Designing a minibinder against a DUF2934 domain

The site posed a problem of mixed chemistry: acidic side chains lay among aromatic rings and small residues, so a binder had to pair charges and cover nonpolar surface at once. The target was a DUF2934 domain-containing protein from Alphaproteobacteria, possibly one domain of it. Every structure and binding effect described here was computed by a predictive model rather than measured.

Target sequence: MSKVIEDAKQALAHLKAGGYSLGAEWEHAHALCQDHEGEQIHDRIHALCHRIEGDIGNAAYWDRRGNQRSPEIPFEEEAALLEAQL

Starting binder, 90 residues: MEEVIRRIRDEIVREIRELAATQGPLVLKIPVRRYVRRLYRLGLSLEEVERRVIRDIKEILGPELPRPTVKFMVETAREAVKRLKEGKPL

A model of the two together, with the target as the first chain:
């Protein structure tokens, strides 16, 4: 399993463990995505991180970099769709 | 302008105190990064943002928190400013 894929799975697992809220788990997920800026799946997870944070502008930046429209679904459902892409 | 900055500072300091009392230091990156972001979005130069954030961490929180925690927050502030200089969001 590639480092990109493994870290994306870990980032999503961190967000789930943190209850899709800000905190230490969120920070771990965010840091993993910063390590892989430019990888589409990570840019999409990065956008989710900033949706959880409530920074709509930052989230939109990463949605654009990740080549997706801004999702308007629950965080858990968004995360499941992202995990299915792995 | 100074009134808005003071209100932001007070909110951030309160949040850092609460998190430091209940959680490990990693989570403190979040309010520190938010402080940098909020001051920058008000239109302050990155040099002024960095100066204000580091000063407030050292002078207000420094007497209350362990030295390694203070150093960690200062480094977080510097990393955040560096990212903004590179044109990247926080």
């Amino acid at each position: 399993m590639s480092k990109v894929i493994e870290d994306a799975k870990q980032a999503l697992a961190h967000l789930k463990a943190g209850g899709y809220s800000l905190g230490a788990e969120w920070e771990h997920a965010h840091a993993l995505c910063q390590d892989h800026e430019g990888e589409q799946i990570h840019d999409r997870i990065h956008a989710l991180c900033h949706r959880i944070e409530g920074d709509i502008g930052n989230a939109a930046y990463w949605d654009r970099r990740g080549n997706q429209r801004s999702p308007e679904i629950p965080f858990e459902e968004e995360a499941a769709l992202l995990e299915a892409q792995l | 302008m100074e009134e808005v900055i003071r209100r932001i500072r007070d909110e951030i300091v309160r949040e850092i105190r609460e998190l430091a009392a209940t959680q490990g230091p990693l989570v403190l990156k979040i309010p520190v990064r938010r402080y940098v972001r909020r001051l920058y979005r008000l239109g302050l130069s990155l040099e002024e943002v960095e100066r204000r954030v580091i000063r407030d961490i050292k002078e207000i929180l420094g007497p209350e928190l362990p030295r390694p925690t203070v150093k960690f927050m200062v480094e977080t502030a510097r990393e955040a400013v560096k990212r903004l200089k590179e044109g990247k969001p926080l």

The binder's second helix laid Leu26, Val27 and Ile30 against the target and offered Lys29, Arg33, Arg37 and Arg41 to its carboxylates. Arg83 in the fourth helix and the C-terminal loop made the remaining contacts. All edits were to the binder.

Mutant 1. With Arg37→Lys, predicted affinity rose. Both side chains reached from the second helix to form salt bridges with the target's Glu53 and Asp55, so the contacts alone did not explain the gain. Lysine's compact charged tip may have fitted this acidic pair better than arginine's broad guanidinium. This mutant became the current lead.

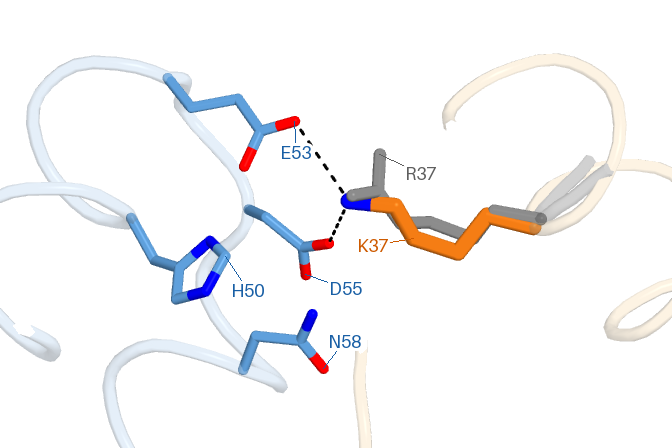
Arg37→Lys beside the target's His50, Glu53, Asp55 and Asn58, with the old side chain gray, the new one orange and target residues blue. The close-ups each come from a single predicted structure, whose polar contacts are dashed; a bond that most other predictions lack is treated as absent in the text.

Mutant 2. Ile30→Gln/Leu90→Phe ranked far worse than the current lead. Ile30 had packed against the target's Leu22, Gly23 and Trp26; glutamine kept only Trp26 and added a hydrogen bond to Glu53. At the binder's terminus, a backbone hydrogen bond moved from the target's His30 to Asn58. Binder Arg41 also lost its bond to Asn58, and Arg83 its packing on Gln34. Reduced nonpolar coverage was a plausible cost, but neither edit was tested alone.

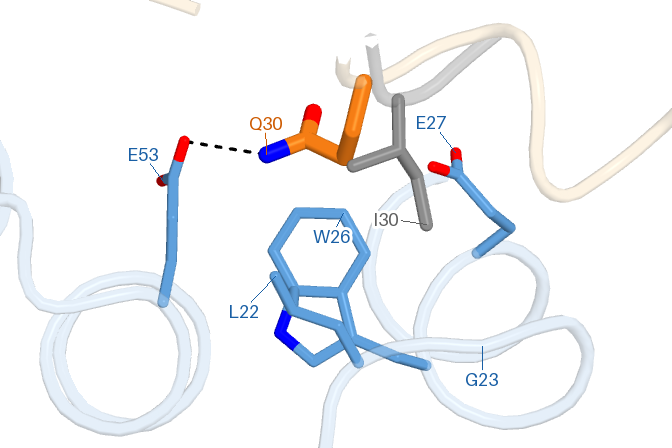
Ile30→Gln with the target's Leu22, Gly23, Trp26 and Glu53.

Mutant 3. Leu26→Ser/Leu90→Asn was predicted to impair binding severely, and the model could not place the binder reliably. Leu26 had covered the target's Ala24, Glu27 and His28, a surface that small, polar serine probably could not span. Leu90 had made a backbone bond to the target's His30. This pair alone could not assign the blame.

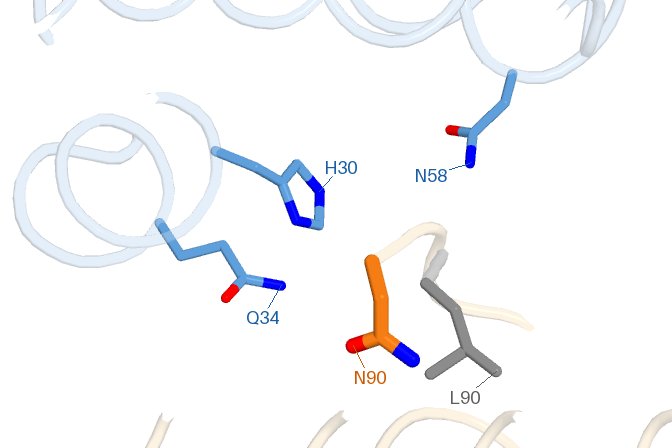
Leu90→Asn near the target's His30, Gln34 and Asn58.

Mutant 4. Predicted affinity fell sharply with Arg33→Gln/Lys37→Arg, and no dependable complex emerged. Neutral glutamine could not reproduce Arg33's salt bridge to the target's Glu27. The other edit restored the starting arginine, which had bridged Glu53 and Asp55, so the lost charge at 33 was the likelier reason that docking failed.

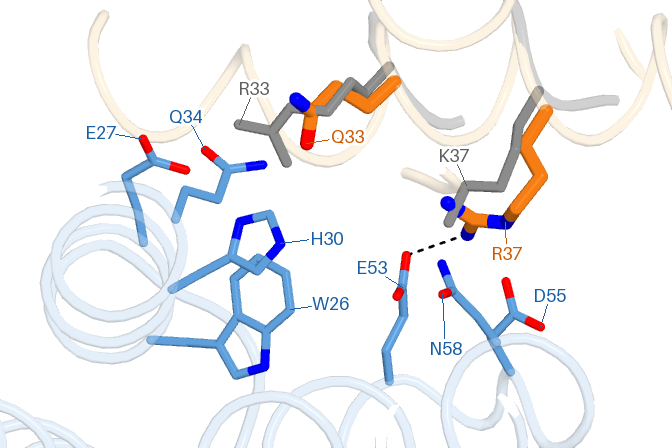
Arg33→Gln/Lys37→Arg with the target's Glu27, Glu53 and Asp55.

Mutant 5. Arg78→Glu/Leu90→Asn was expected to be a stronger binder. Position 78, in the fourth helix, had no persistent target contact before or after. Asn90 gave up leucine's backbone bond and only grazed the target's His30, His50 and Asn58. These contacts offered no explanation, and neither edit could take sole credit. Both were carried into the current lead, and the tolerance of Asn90 here cast suspicion on Ser26 in mutant 3.

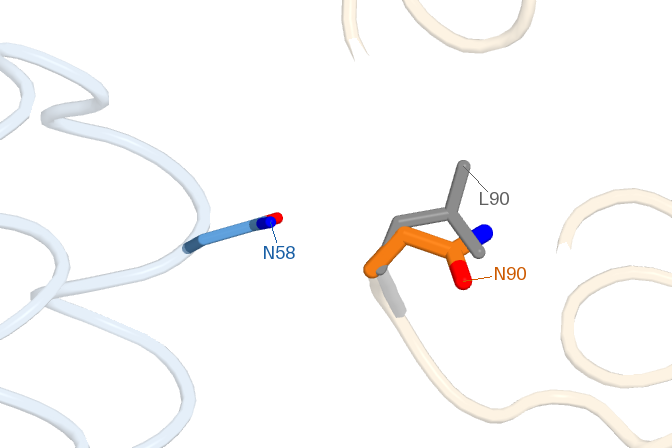
Leu90→Asn next to the target's Asn58.

Mutant 6. Gly87→Ile/Pro89→Leu ranked far below the current lead, with no trustworthy binding arrangement. In the terminal loop, Gly87 had brushed the target's Tyr61 while Pro89 rested on Tyr61 and Trp62. Proline rings suit aromatic faces, and glycine permits tight turns, so either edit might have disturbed the loop's fit.

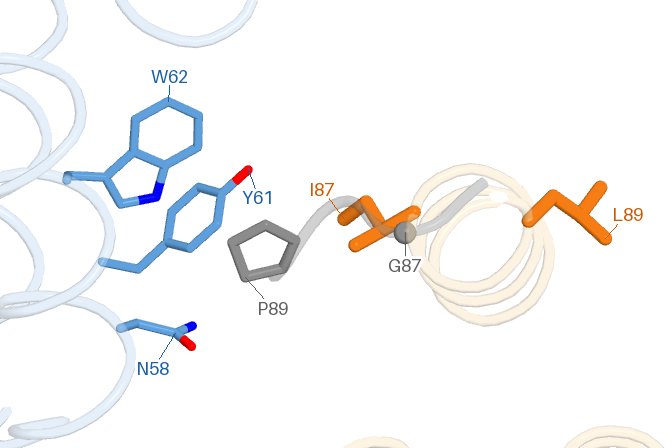
Gly87→Ile/Pro89→Leu laid onto the earlier design's pose, with the target's Asn58, Tyr61 and Trp62.

Mutant 7. Arg41→Val caused a large drop in predicted affinity. From the second helix, arginine had formed a salt bridge with the target's Asp55 and a hydrogen bond with Asn58; short, nonpolar valine held no lasting contact. Binder Lys37 also lost Glu53, suggesting that the two basic residues worked together. New contacts from the binder's Pro89 and Asn90 did not compensate.

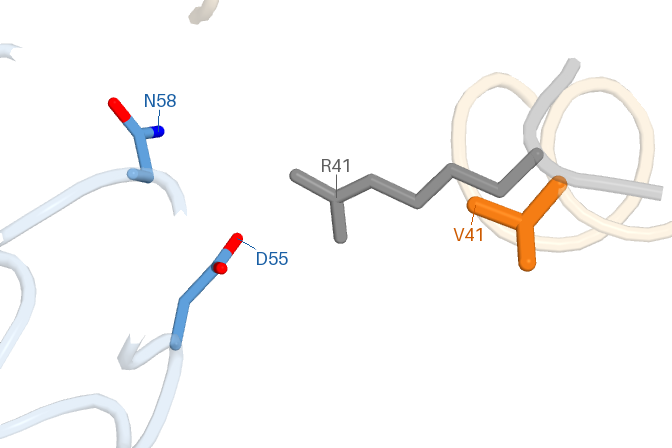
Arg41→Val facing the target's Asp55 and Asn58.

Mutant 8. Val27→His was expected to be a much weaker binder, and its position on the target became uncertain. Valine had sat against the target's Gly23 and Ala24. Such small residues let a helix approach closely, probably leaving too little room for a larger, polar imidazole.

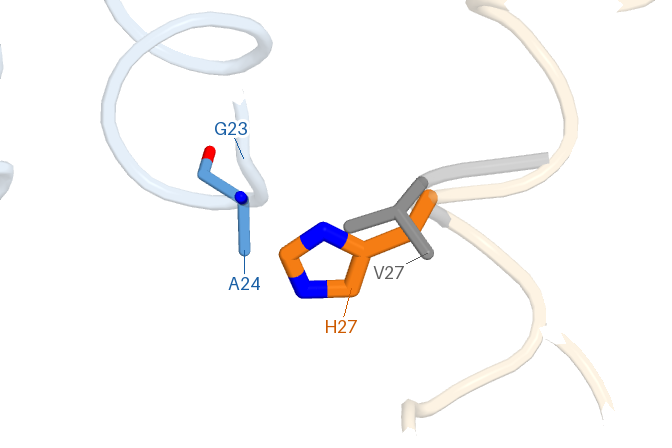
Val27→His laid onto the earlier design's pose, beside the target's Gly23 and Ala24.

Mutant 9. For Ile30→Pro/Lys88→Tyr, the ranking was far worse, and no credible docking remained. Proline within the second helix would be expected to break backbone hydrogen bonding and disturb the packing on the target's Leu22, Gly23 and Trp26. Lys88, in the loop, had by now only a marginal contact with the target's Glu37. Proline was thus the likelier culprit, though it was not isolated.

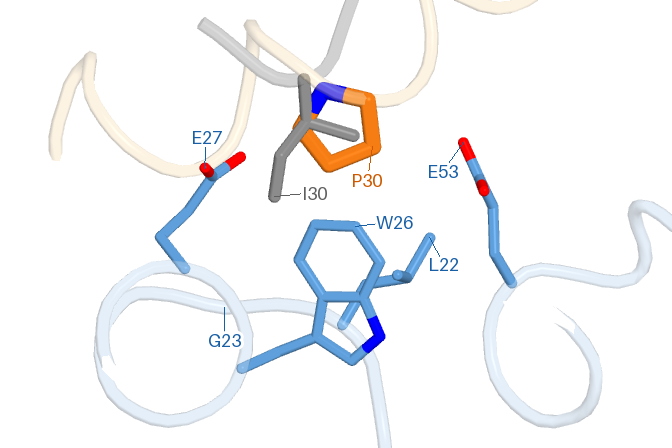
Ile30→Pro with the target's Leu22, Gly23 and Trp26.

Mutant 10. Arg83→Lys was predicted to impair binding greatly, leaving the complex poorly defined. Arginine had both lain against the target's Gln34 and formed a salt bridge with its Glu37. Lysine retained the charge, so arginine's longer reach or flat guanidinium apparently mattered too.

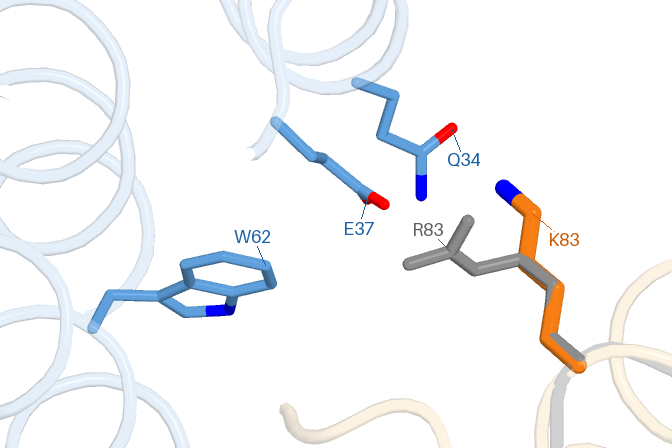
Arg83→Lys laid onto the earlier design's pose, with the target's Gln34, Glu37 and Trp62.

Mutant 11. Predicted affinity dropped steeply with Arg41→Lys. Like valine, lysine maintained neither contact with the target's Asp55 and Asn58, and binder Lys37 again lost Glu53, although Pro89 gained packing on Asn58. Charge alone seemed insufficient: arginine's length and multiple hydrogen-bond donors probably let it serve two partners.

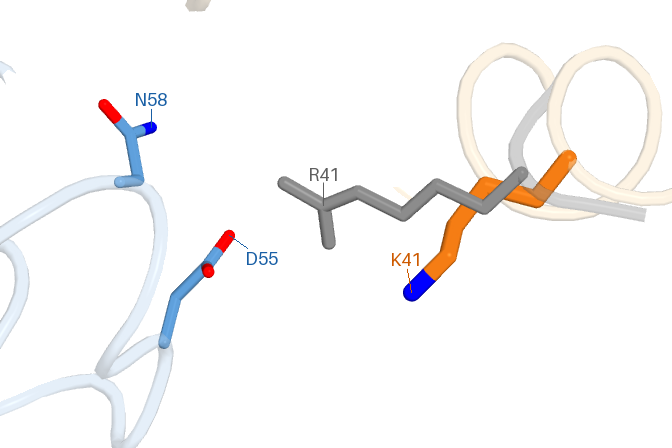
Arg41→Lys near the target's Asp55 and Asn58.

Mutant 12. Lys37→Arg ranked far worse than the current lead. The salt bridges to the target's Glu53 and Asp55 survived, but binder Ile30 lost its packing on Gly23 and Arg41 its hydrogen bond to Asn58. The bulkier tip may have shifted the helix, a reading consistent with mutant 1.

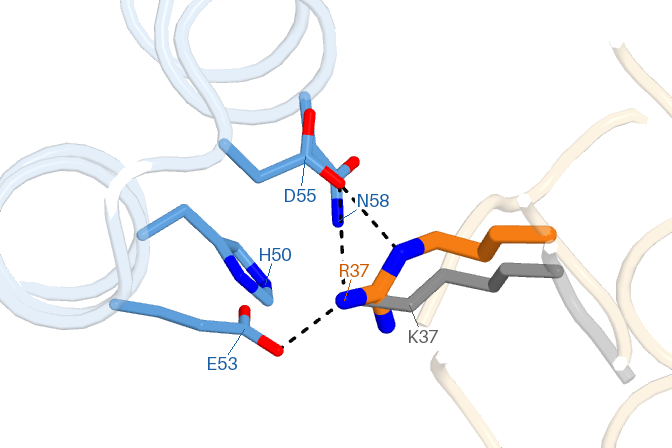
Lys37→Arg among the target's His50, Glu53, Asp55 and Asn58.

Mutant 13. Asn90→Met was expected to make a far weaker binder. Where asparagine had made only glancing contacts, the terminal methionine formed backbone hydrogen bonds to the target's His30 and His50. Those gains did not account for the result. A nonpolar side chain may simply have been ill-suited to this end of the chain.

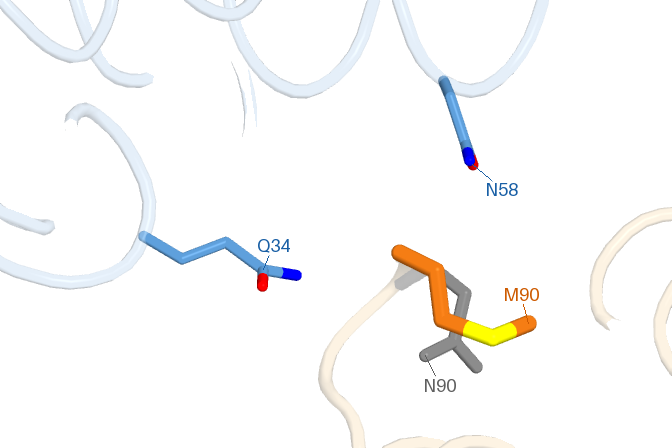
Asn90→Met beside the target's Gln34 and Asn58.

Mutant 14. With Lys37→His/Arg41→Tyr, predicted affinity fell a long way. His37 only skimmed the target's Asp55 and Tyr41 found no stable partner, so the salt bridges to Glu53 and Asp55 and the bond to Asn58 were gone. Two largely neutral rings presumably matched this acidic patch poorly. Added contacts from the binder's Pro89 and Asn90 again failed to make up the loss.

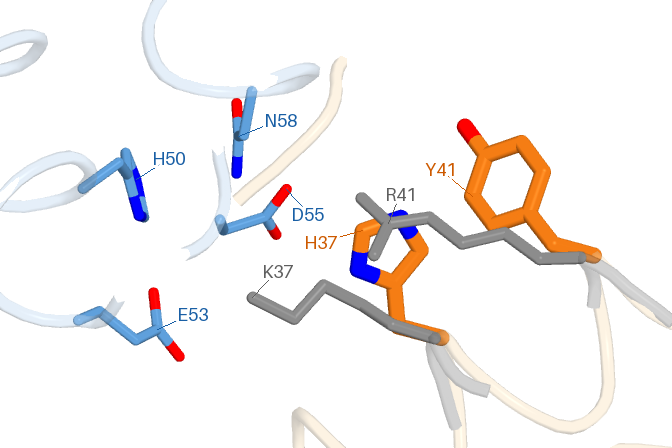
Lys37→His/Arg41→Tyr with the target's His50, Glu53, Asp55 and Asn58.

Mutant 15. Arg33→Tyr was predicted to impair binding heavily, and the model settled on no reliable complex. Tyrosine, like glutamine before it, lacked the charge for a salt bridge with the target's Glu27. This single edit showed that position 33 mattered in its own right.

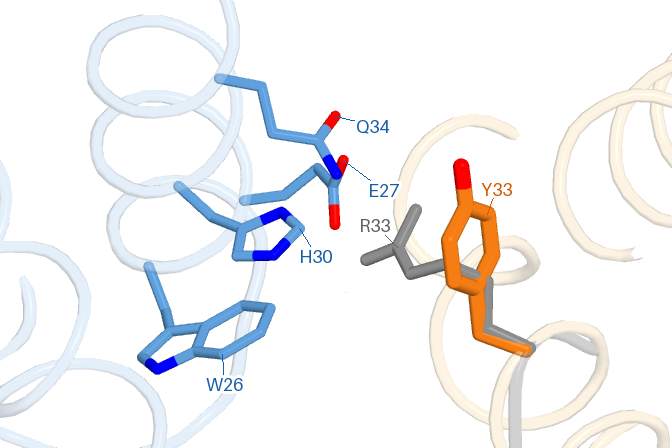
Arg33→Tyr laid onto the earlier design's pose, near the target's Trp26, Glu27, His30 and Gln34.

Mutant 16. Arg33→Asn/Pro89→Trp ranked much worse, with no convincing placement of the binder. The edits removed both the charge paired with the target's Glu27 and the compact ring on its Tyr61 and Trp62. Since losing Arg33 alone had been so costly, tryptophan's contribution remained unknown.

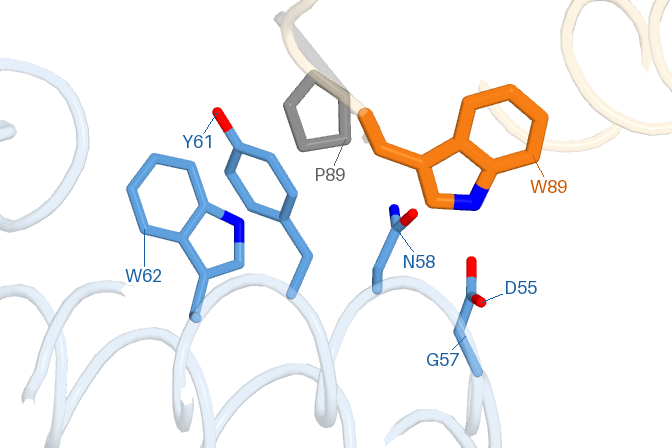
Pro89→Trp laid onto the earlier design's pose, by the target's Asn58, Tyr61 and Trp62.

The best design overall was mutant 5, carrying Arg37→Lys/Arg78→Glu/Leu90→Asn. It ranked far better than the start, and its interface was predicted with confidence.

Final binder: MEEVIRRIRDEIVREIRELAATQGPLVLKIPVRRYVKRLYRLGLSLEEVERRVIRDIKEILGPELPRPTVKFMVETAEEAVKRLKEGKPN

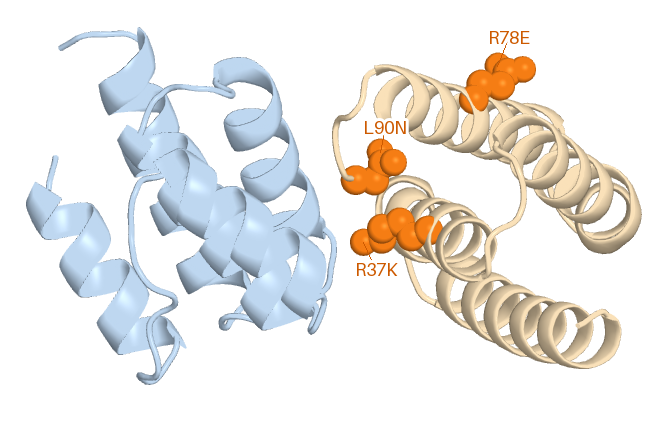
The final complex, with the target pale blue, the binder pale orange and side chains that differ from the start as orange spheres.

What did this target want? The predictions favored a close-fitting nonpolar face on the binder's second helix: Leu26 over the target's Ala24, Glu27 and His28, compact Val27 on Gly23 and Ala24, and Ile30 on Leu22, Gly23 and Trp26. They also favored keeping binder Pro89 against the target's Tyr61 and Trp62. Of these positions, only 27 was tested singly.

Around that packing, the predictions favored particular positive side chains: binder Arg33 for the target's Glu27, alongside the untested Lys29; Lys37 for Glu53 and Asp55; Arg41 for Asp55 and Asn58; and Arg83 for Gln34 and Glu37. At the terminus, asparagine was preferred to methionine. The changes to avoid were neutralizing those charges, treating lysine and arginine as interchangeable, putting polar residues or proline into the nonpolar face, and adding bulk to the terminal loop.